Designing a minibinder against a DUF3791 domain-containing protein

The target is a DUF3791 domain-containing protein from the FCB group, or possibly one domain of it: MDKYRIPYLNMIVRKFAERYSLTLQNAFEYLLKFGGMKYLIDFYEIEHTLPIEDTLDELAATCCDAGGSIK

The starting design is an 85-residue minibinder: MKRIRRKEKKEKKKKKKKKKKDDDEDDAIEVFLRSIESVSSSSSDIADKIRRIMSLIKRFVKDEGVDDDDRYDLYDLAMMVLMAR

Modelled complex:
Amino acid sequence: MDKYRIPYLNMIVRKFAERYSLTLQNAFEYLLKFGGMKYLIDFYEIEHTLPIEDTLDELAATCCDAGGSIK
Amino acid sequence: MKRIRRKEKKEKKKKKKKKKKDDDEDDAIEVFLRSIESVSSSSSDIADKIRRIMSLIKRFVKDEGVDDDDRYDLYDLAMMVLMAR
């Protein structure tokens, strides 16, 4: 039922970690804590059709609005 | 684009409805990921954490019907919390 979202989440966490120079552990925990994972899960139908770079921008903004900080 | 036309469902604008949008709670994947994080944050040793995470994966696979093809992606995703590299 949610099988297509699992590979997508896997890819996005890896790309987020690469873009912001985080470990996979830190990227996973950051996105989960500050609403990034929920965003990806809730908006999968839209986000998986968009350029990855745009999705990463939105995740960073969404997490920052929720109190997160990435240097 | 037709998928973008679903923009009226953009959760950012409907955040007030979103708090009750999913009356059956959070998505199963979100619940799973939070459980994985909780195990990772515990004071248990690494071997115990691995056992607990594998148990969570096994349950998720059974409950959600994850195909064999997707199980590696699931394991890979779940184990990220233990990989401090």

The site is mostly helical. The target offers nonpolar side chains, including I6, P7, L9, F28, L32, M37 and I41, alongside polar N10 and Q25 and charged K3, R5, R14, E29 and K38. The binder meets them mainly with helices 2 and 4. All structures and outcomes here come from computation, and none has been measured. Each trial changes the working design, meaning the best binder so far, and is compared with it.

1. Problem: Binder L77, in helix 4, rests against target L9 and F28. What does L77→F do? Solution: It is predicted to destabilize the complex greatly. The ring also reaches target I6 and N10, but binder D73 loses its backbone hydrogen bond to target N10, and binder D67 its salt bridge to target K3. The added bulk probably displaces its neighbors.

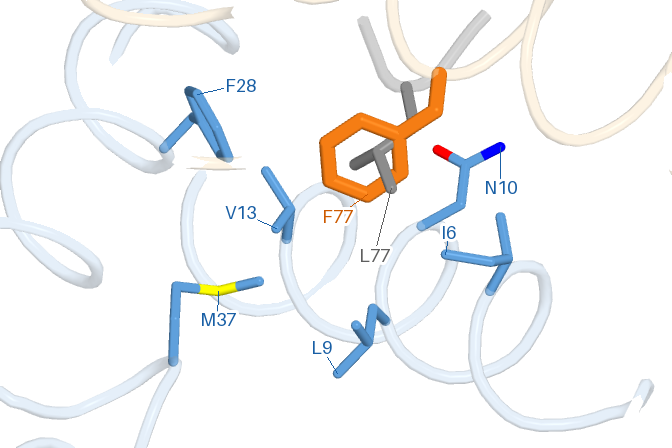
L77→F near target I6, L9, N10 and F28, with the old side chain gray, the new one orange and target residues blue. Dashes in these pictures mark polar contacts in a single prediction; the text goes by what most predictions agree on, which may be fewer bonds.

2. Problem: Binder D67, in a loop, forms a salt bridge with target K3. How does D67→P fare? Solution: The change is predicted to stabilize the complex and is carried forward. Proline lies against target K3, binder V66 and D70 gain contact with target I6 and P7 respectively, and binder R6 pairs with target D54. A stiffer loop may seat this region better.

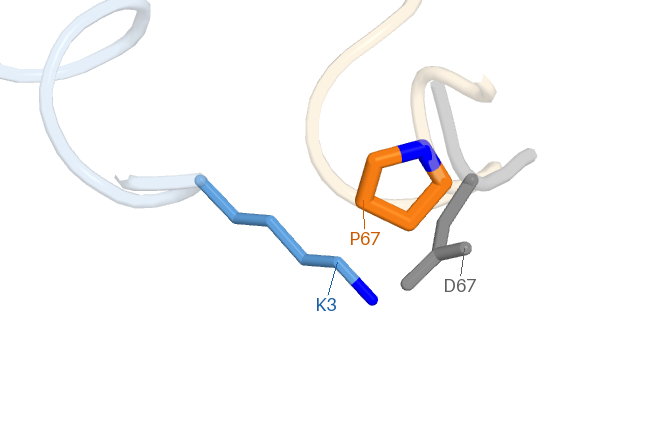
D67→P beside target K3.

3. Problem: Binder R34, in helix 2, touches target L32, while binder L77 touches target L9, N10 and F28. What follows from R34→K + L77→I? Solution: Together they are predicted to destabilize the complex. Lysine still meets target L32, but isoleucine misses target L9, and backbone hydrogen bonds to target N10 and Q25 disappear. Isoleucine's branching near the backbone may fit poorly, though neither change is tested alone.

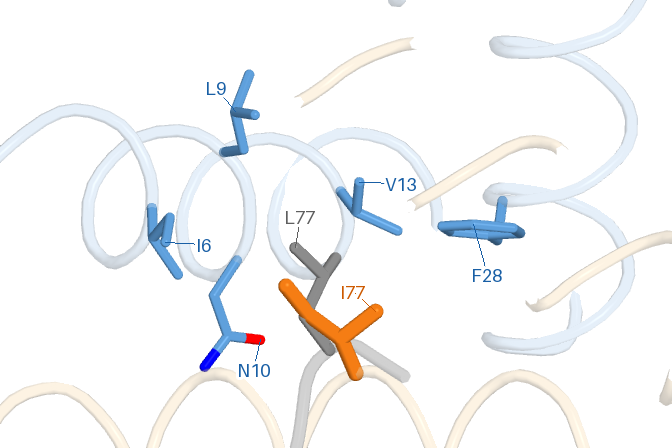
L77→I among target L9, N10 and F28.

4. Problem: Binder S40, in helix 2, only grazes target Q25 and E29. What is the effect of S40→A? Solution: A large destabilization is predicted. Alanine makes no lasting target contact, binder D73 loses a hydrogen bond to target N10, and binder R6 its salt bridge to target D54. The hydroxyl may suit this polar edge, but its faint contacts do not explain so large an effect.

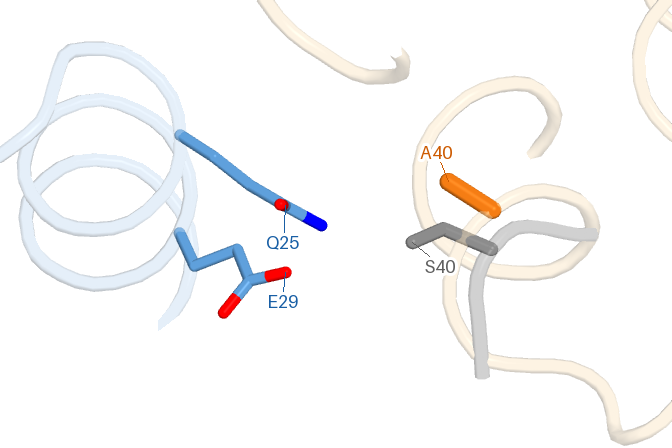
S40→A near target Q25 and E29.

5. Problem: Binder D70, in helix 4, sits against target P7. What happens with D70→S? Solution: Predicted stability is about the same, and the working design keeps aspartate. Serine still touches target P7 and adds a hydrogen bond to the backbone of target K3, suggesting that the negative charge is dispensable.

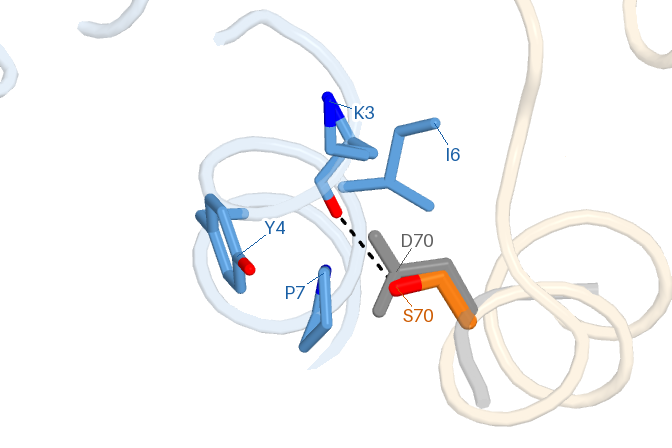
D70→S near target K3 and P7.

6. Problem: Binder L74, in helix 4, makes a nonpolar contact with target I6. How does L74→R compare? Solution: It is predicted to destabilize the complex severely. The binder adopts a different pose, with arginine hydrogen bonding to target Q25. A long, charged side chain is probably hard to accommodate against target I6.

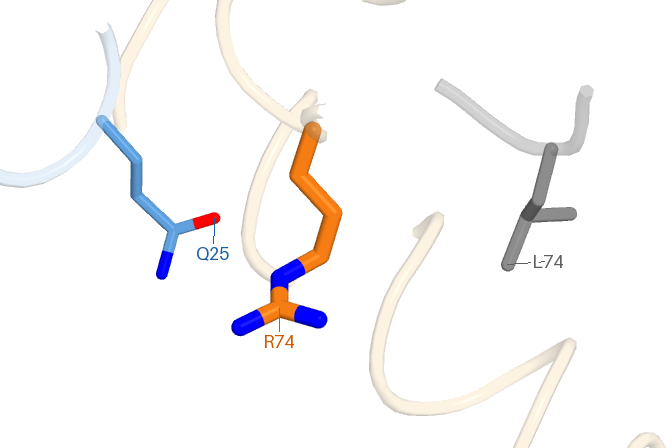
L74→R and target Q25, with the old binder laid onto the new pose.

7. Problem: Binder K9, in helix 1, leans on target I46. What does K9→V do? Solution: The complex is predicted to be about as stable as before, so lysine stays. Valine keeps the contact, although binder V81 parts from target E29. Either side chain can apparently supply the hydrocarbon surface that meets target I46.

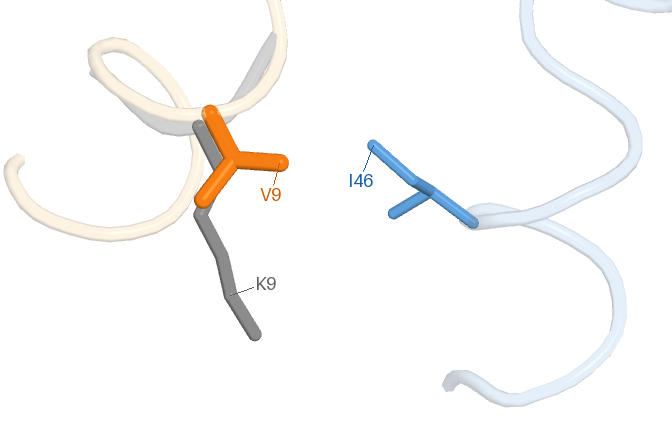
K9→V beside target I46.

8. Problem: Binder L82, in helix 4, just brushes target Q25. What comes of L82→T? Solution: This change is predicted to destabilize the complex greatly. Threonine has no persistent target contact, and the backbone hydrogen bonds from binder D73 to target N10 and binder M80 to target Q25 are lost. Threonine favors helices less than leucine does and may unsettle helix 4.

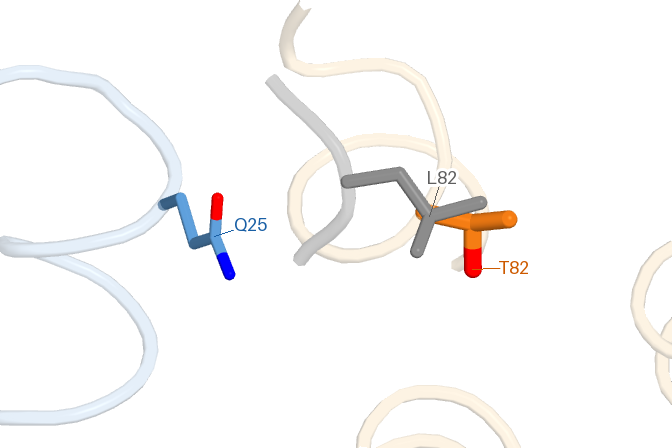
L82→T near target Q25.

9. Problem: The binder's loop residue P67 lies against target K3. How does P67→W fare? Solution: The prediction is a strongly destabilized complex. Tryptophan retains that contact and hydrogen bonds to the backbone of target M1. Binder D26 replaces binder D27 in pairing with target R5, while binder R6 loses its salt bridge to target D54. Added bulk or lost rigidity may rearrange the nearby loops.

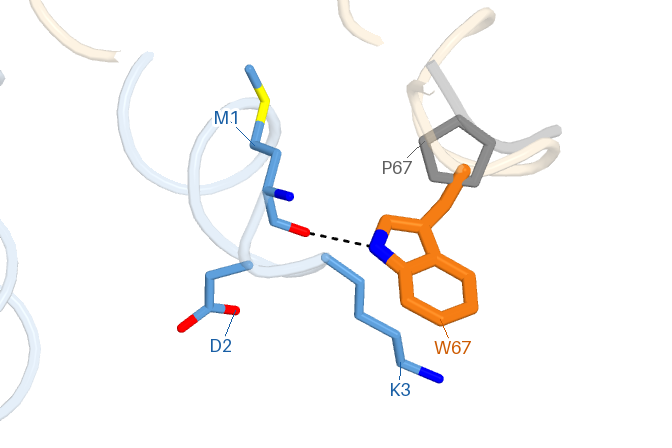
P67→W beside target M1, D2 and K3.

10. Problem: Binder D70 contacts target P7. What is the result of D70→Y? Solution: Tyrosine is predicted to destabilize the complex greatly. It spreads over target K3, Y4 and P7, but binder M83 loses its backbone hydrogen bond with target Q25. A large ring here may lever the far end of helix 4 out of place.

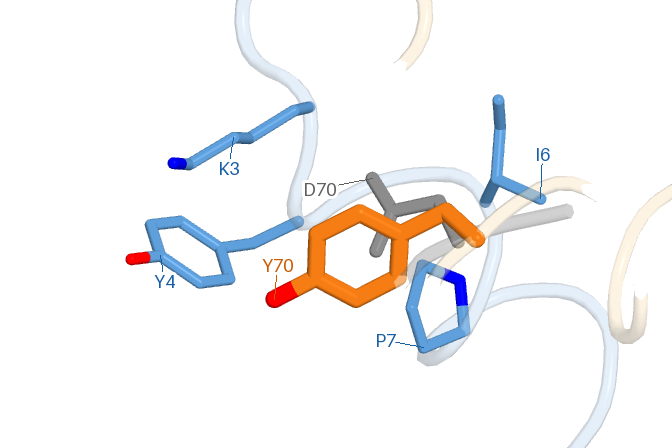
D70→Y among target K3, Y4 and P7.

11. Problem: Binder D73, in helix 4, touches target P7 and hydrogen bonds to target N10 through both backbone and side chain. What does D73→M do? Solution: Severe destabilization is predicted. The binder cannot be placed reliably, so its new contacts are unknown. Methionine cannot reproduce aspartate's side-chain hydrogen bond, which may help position the helix.

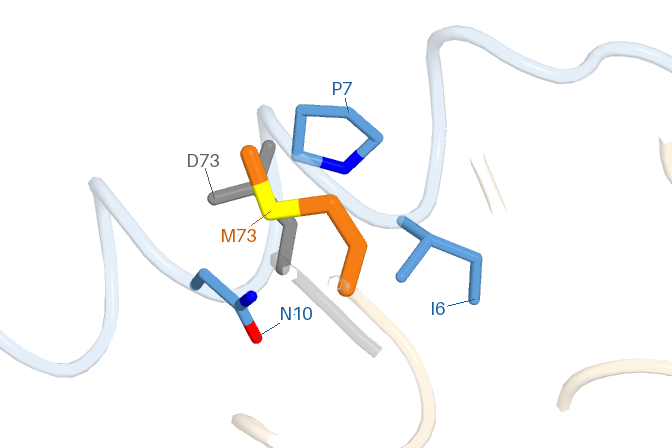
D73→M near target I6, P7 and N10.

12. Problem: Binder K17, in helix 1, touches target D42, and binder E30, in helix 2, touches target K38 and I41. What follows from K17→N + E30→L? Solution: The pair is predicted to stabilize the complex, and both changes join the working design. Asparagine only skims target D42, leucine adds target M37 to glutamate's contacts, and binder D26 forms a salt bridge with target K38. Better nonpolar packing is a plausible cause, but the two contributions cannot be separated.

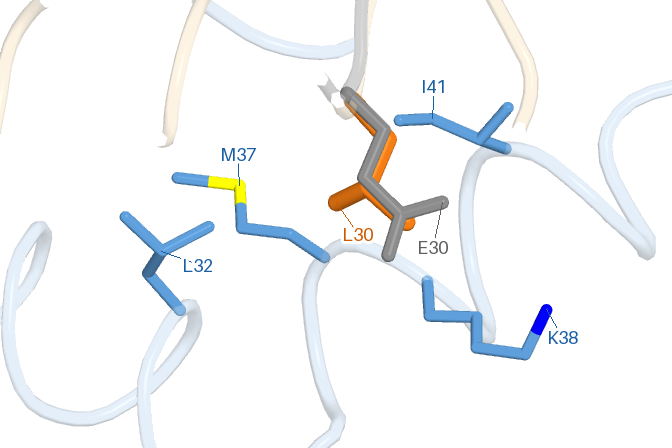
E30→L among target M37, K38 and I41.

13. Problem: Binder P67 meets target K3, and the binder's terminal R85 lightly touches target T23 and L24. How does P67→L + R85→L compare? Solution: These changes are predicted to destabilize the complex greatly. Binder L67 still meets target K3, while binder L85 finds no steady partner. Binder L30, D70 and L77 lose target M37, P7 and L9 respectively. A looser loop could be responsible, though the terminal change may contribute.

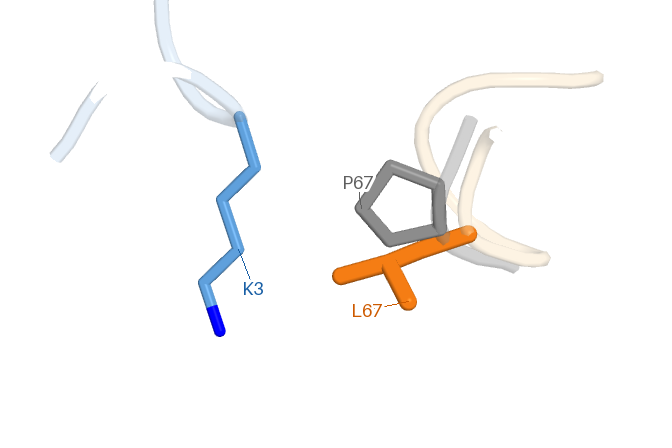
P67→L beside target K3.

14. Problem: Binder E37, in helix 2, touches target L32 and lies close to target E29. What happens with E37→S? Solution: Serine is predicted to stabilize the complex and is kept. It gives up target L32 and hydrogen bonds to target E29. The gain probably comes from replacing repulsion between negative charges with a favorable polar contact.

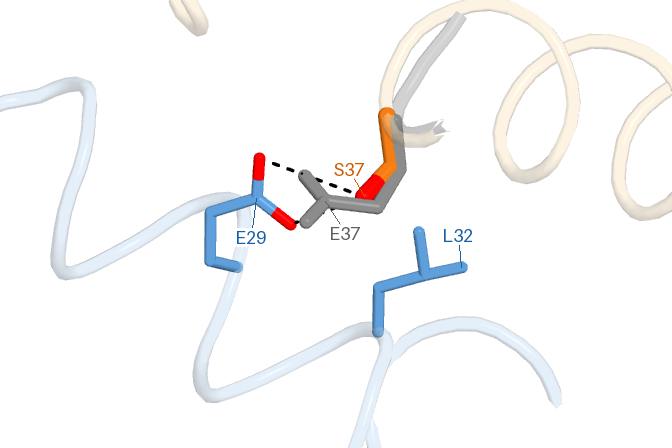
E37→S near target E29 and L32.

15. Problem: Binder K14, in helix 1, has no sustained contact with the target. What does K14→E do? Solution: It leaves predicted stability essentially unchanged and is not adopted. Glutamate also stays clear of the target, while binder E64 gains contact with target M1. This position is probably too far from the target for its charge to matter.

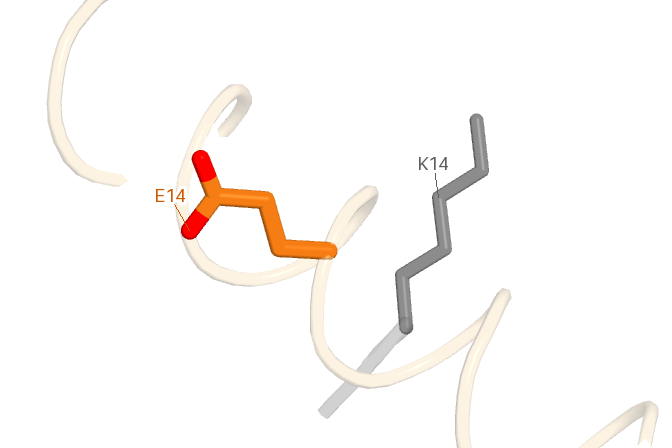
K14→E, with the old binder laid onto the new pose and no target residue close enough to draw.

16. Problem: Binder G65, in a loop, makes no regular target contact. What is the effect of G65→H? Solution: It is predicted to destabilize the complex greatly. Histidine finds no steady partner either, but the pose shifts. Binder S40 gains a hydrogen bond to target Q25, while binder D73 loses one to target N10, and binder D26 and D70 part from target K38 and P7. Glycine may permit a turn that histidine strains.

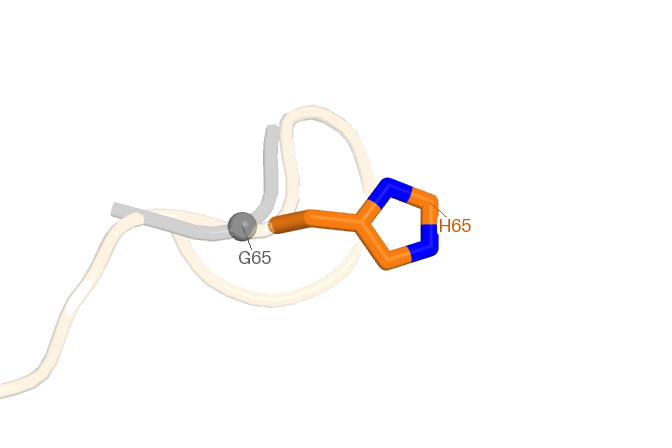
G65→H, with no target residue close enough to draw.

17. Problem: Binder L30 nestles against target M37, K38 and I41. How does L30→I fare? Solution: Destabilization of the complex is predicted. Isoleucine touches the same residues, but binder D27 approaches the like-charged target D42, binder I29 loses target R5, and binder P67 and D70 lose target K3. The different branching may subtly alter how helix 2 sits.

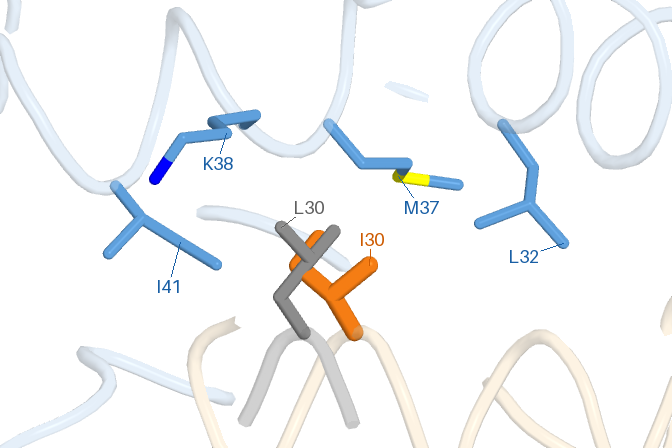
L30→I among target M37, K38 and I41.

The best design overall carries K17→N + E30→L + E37→S + D67→P. It is predicted to form a far more stable complex than the starting design, with a confidently modelled interface.

Final design: MKRIRRKEKKEKKKKKNKKKKDDDEDDAILVFLRSISSVSSSSSDIADKIRRIMSLIKRFVKDEGVPDDDRYDLYDLAMMVLMAR

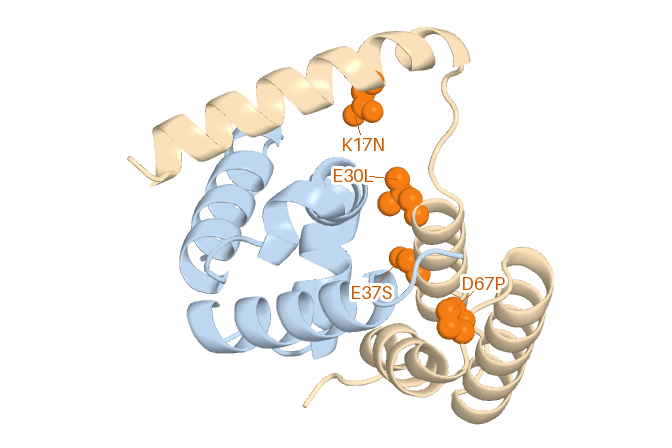
The final complex, with the target pale blue, the binder pale orange and side chains that differ from the start as orange spheres.

The predictions favor an interface carried by binder helices 2 and 4. On helix 4, leucines at 74 and 77 cover target I6, L9 and F28, supported by binder M80 and V81. Binder D73 hydrogen bonds to target N10, binder D76 pairs with target R14, and the backbone near the helix end holds target Q25. On helix 2, nonpolar I29, L30 and L33 cover the patch around target M37 and I41, while a small polar residue at 37 faces target E29.

The predictions also favor keeping binder G65, P67, S40 and L82, despite their limited contact with the target, and a small side chain at binder position 70. They disfavor aromatic bulk at binder positions 67, 70 and 77, isoleucine in place of leucine at 30, methionine at 73, arginine at 74, and a negative charge facing target E29.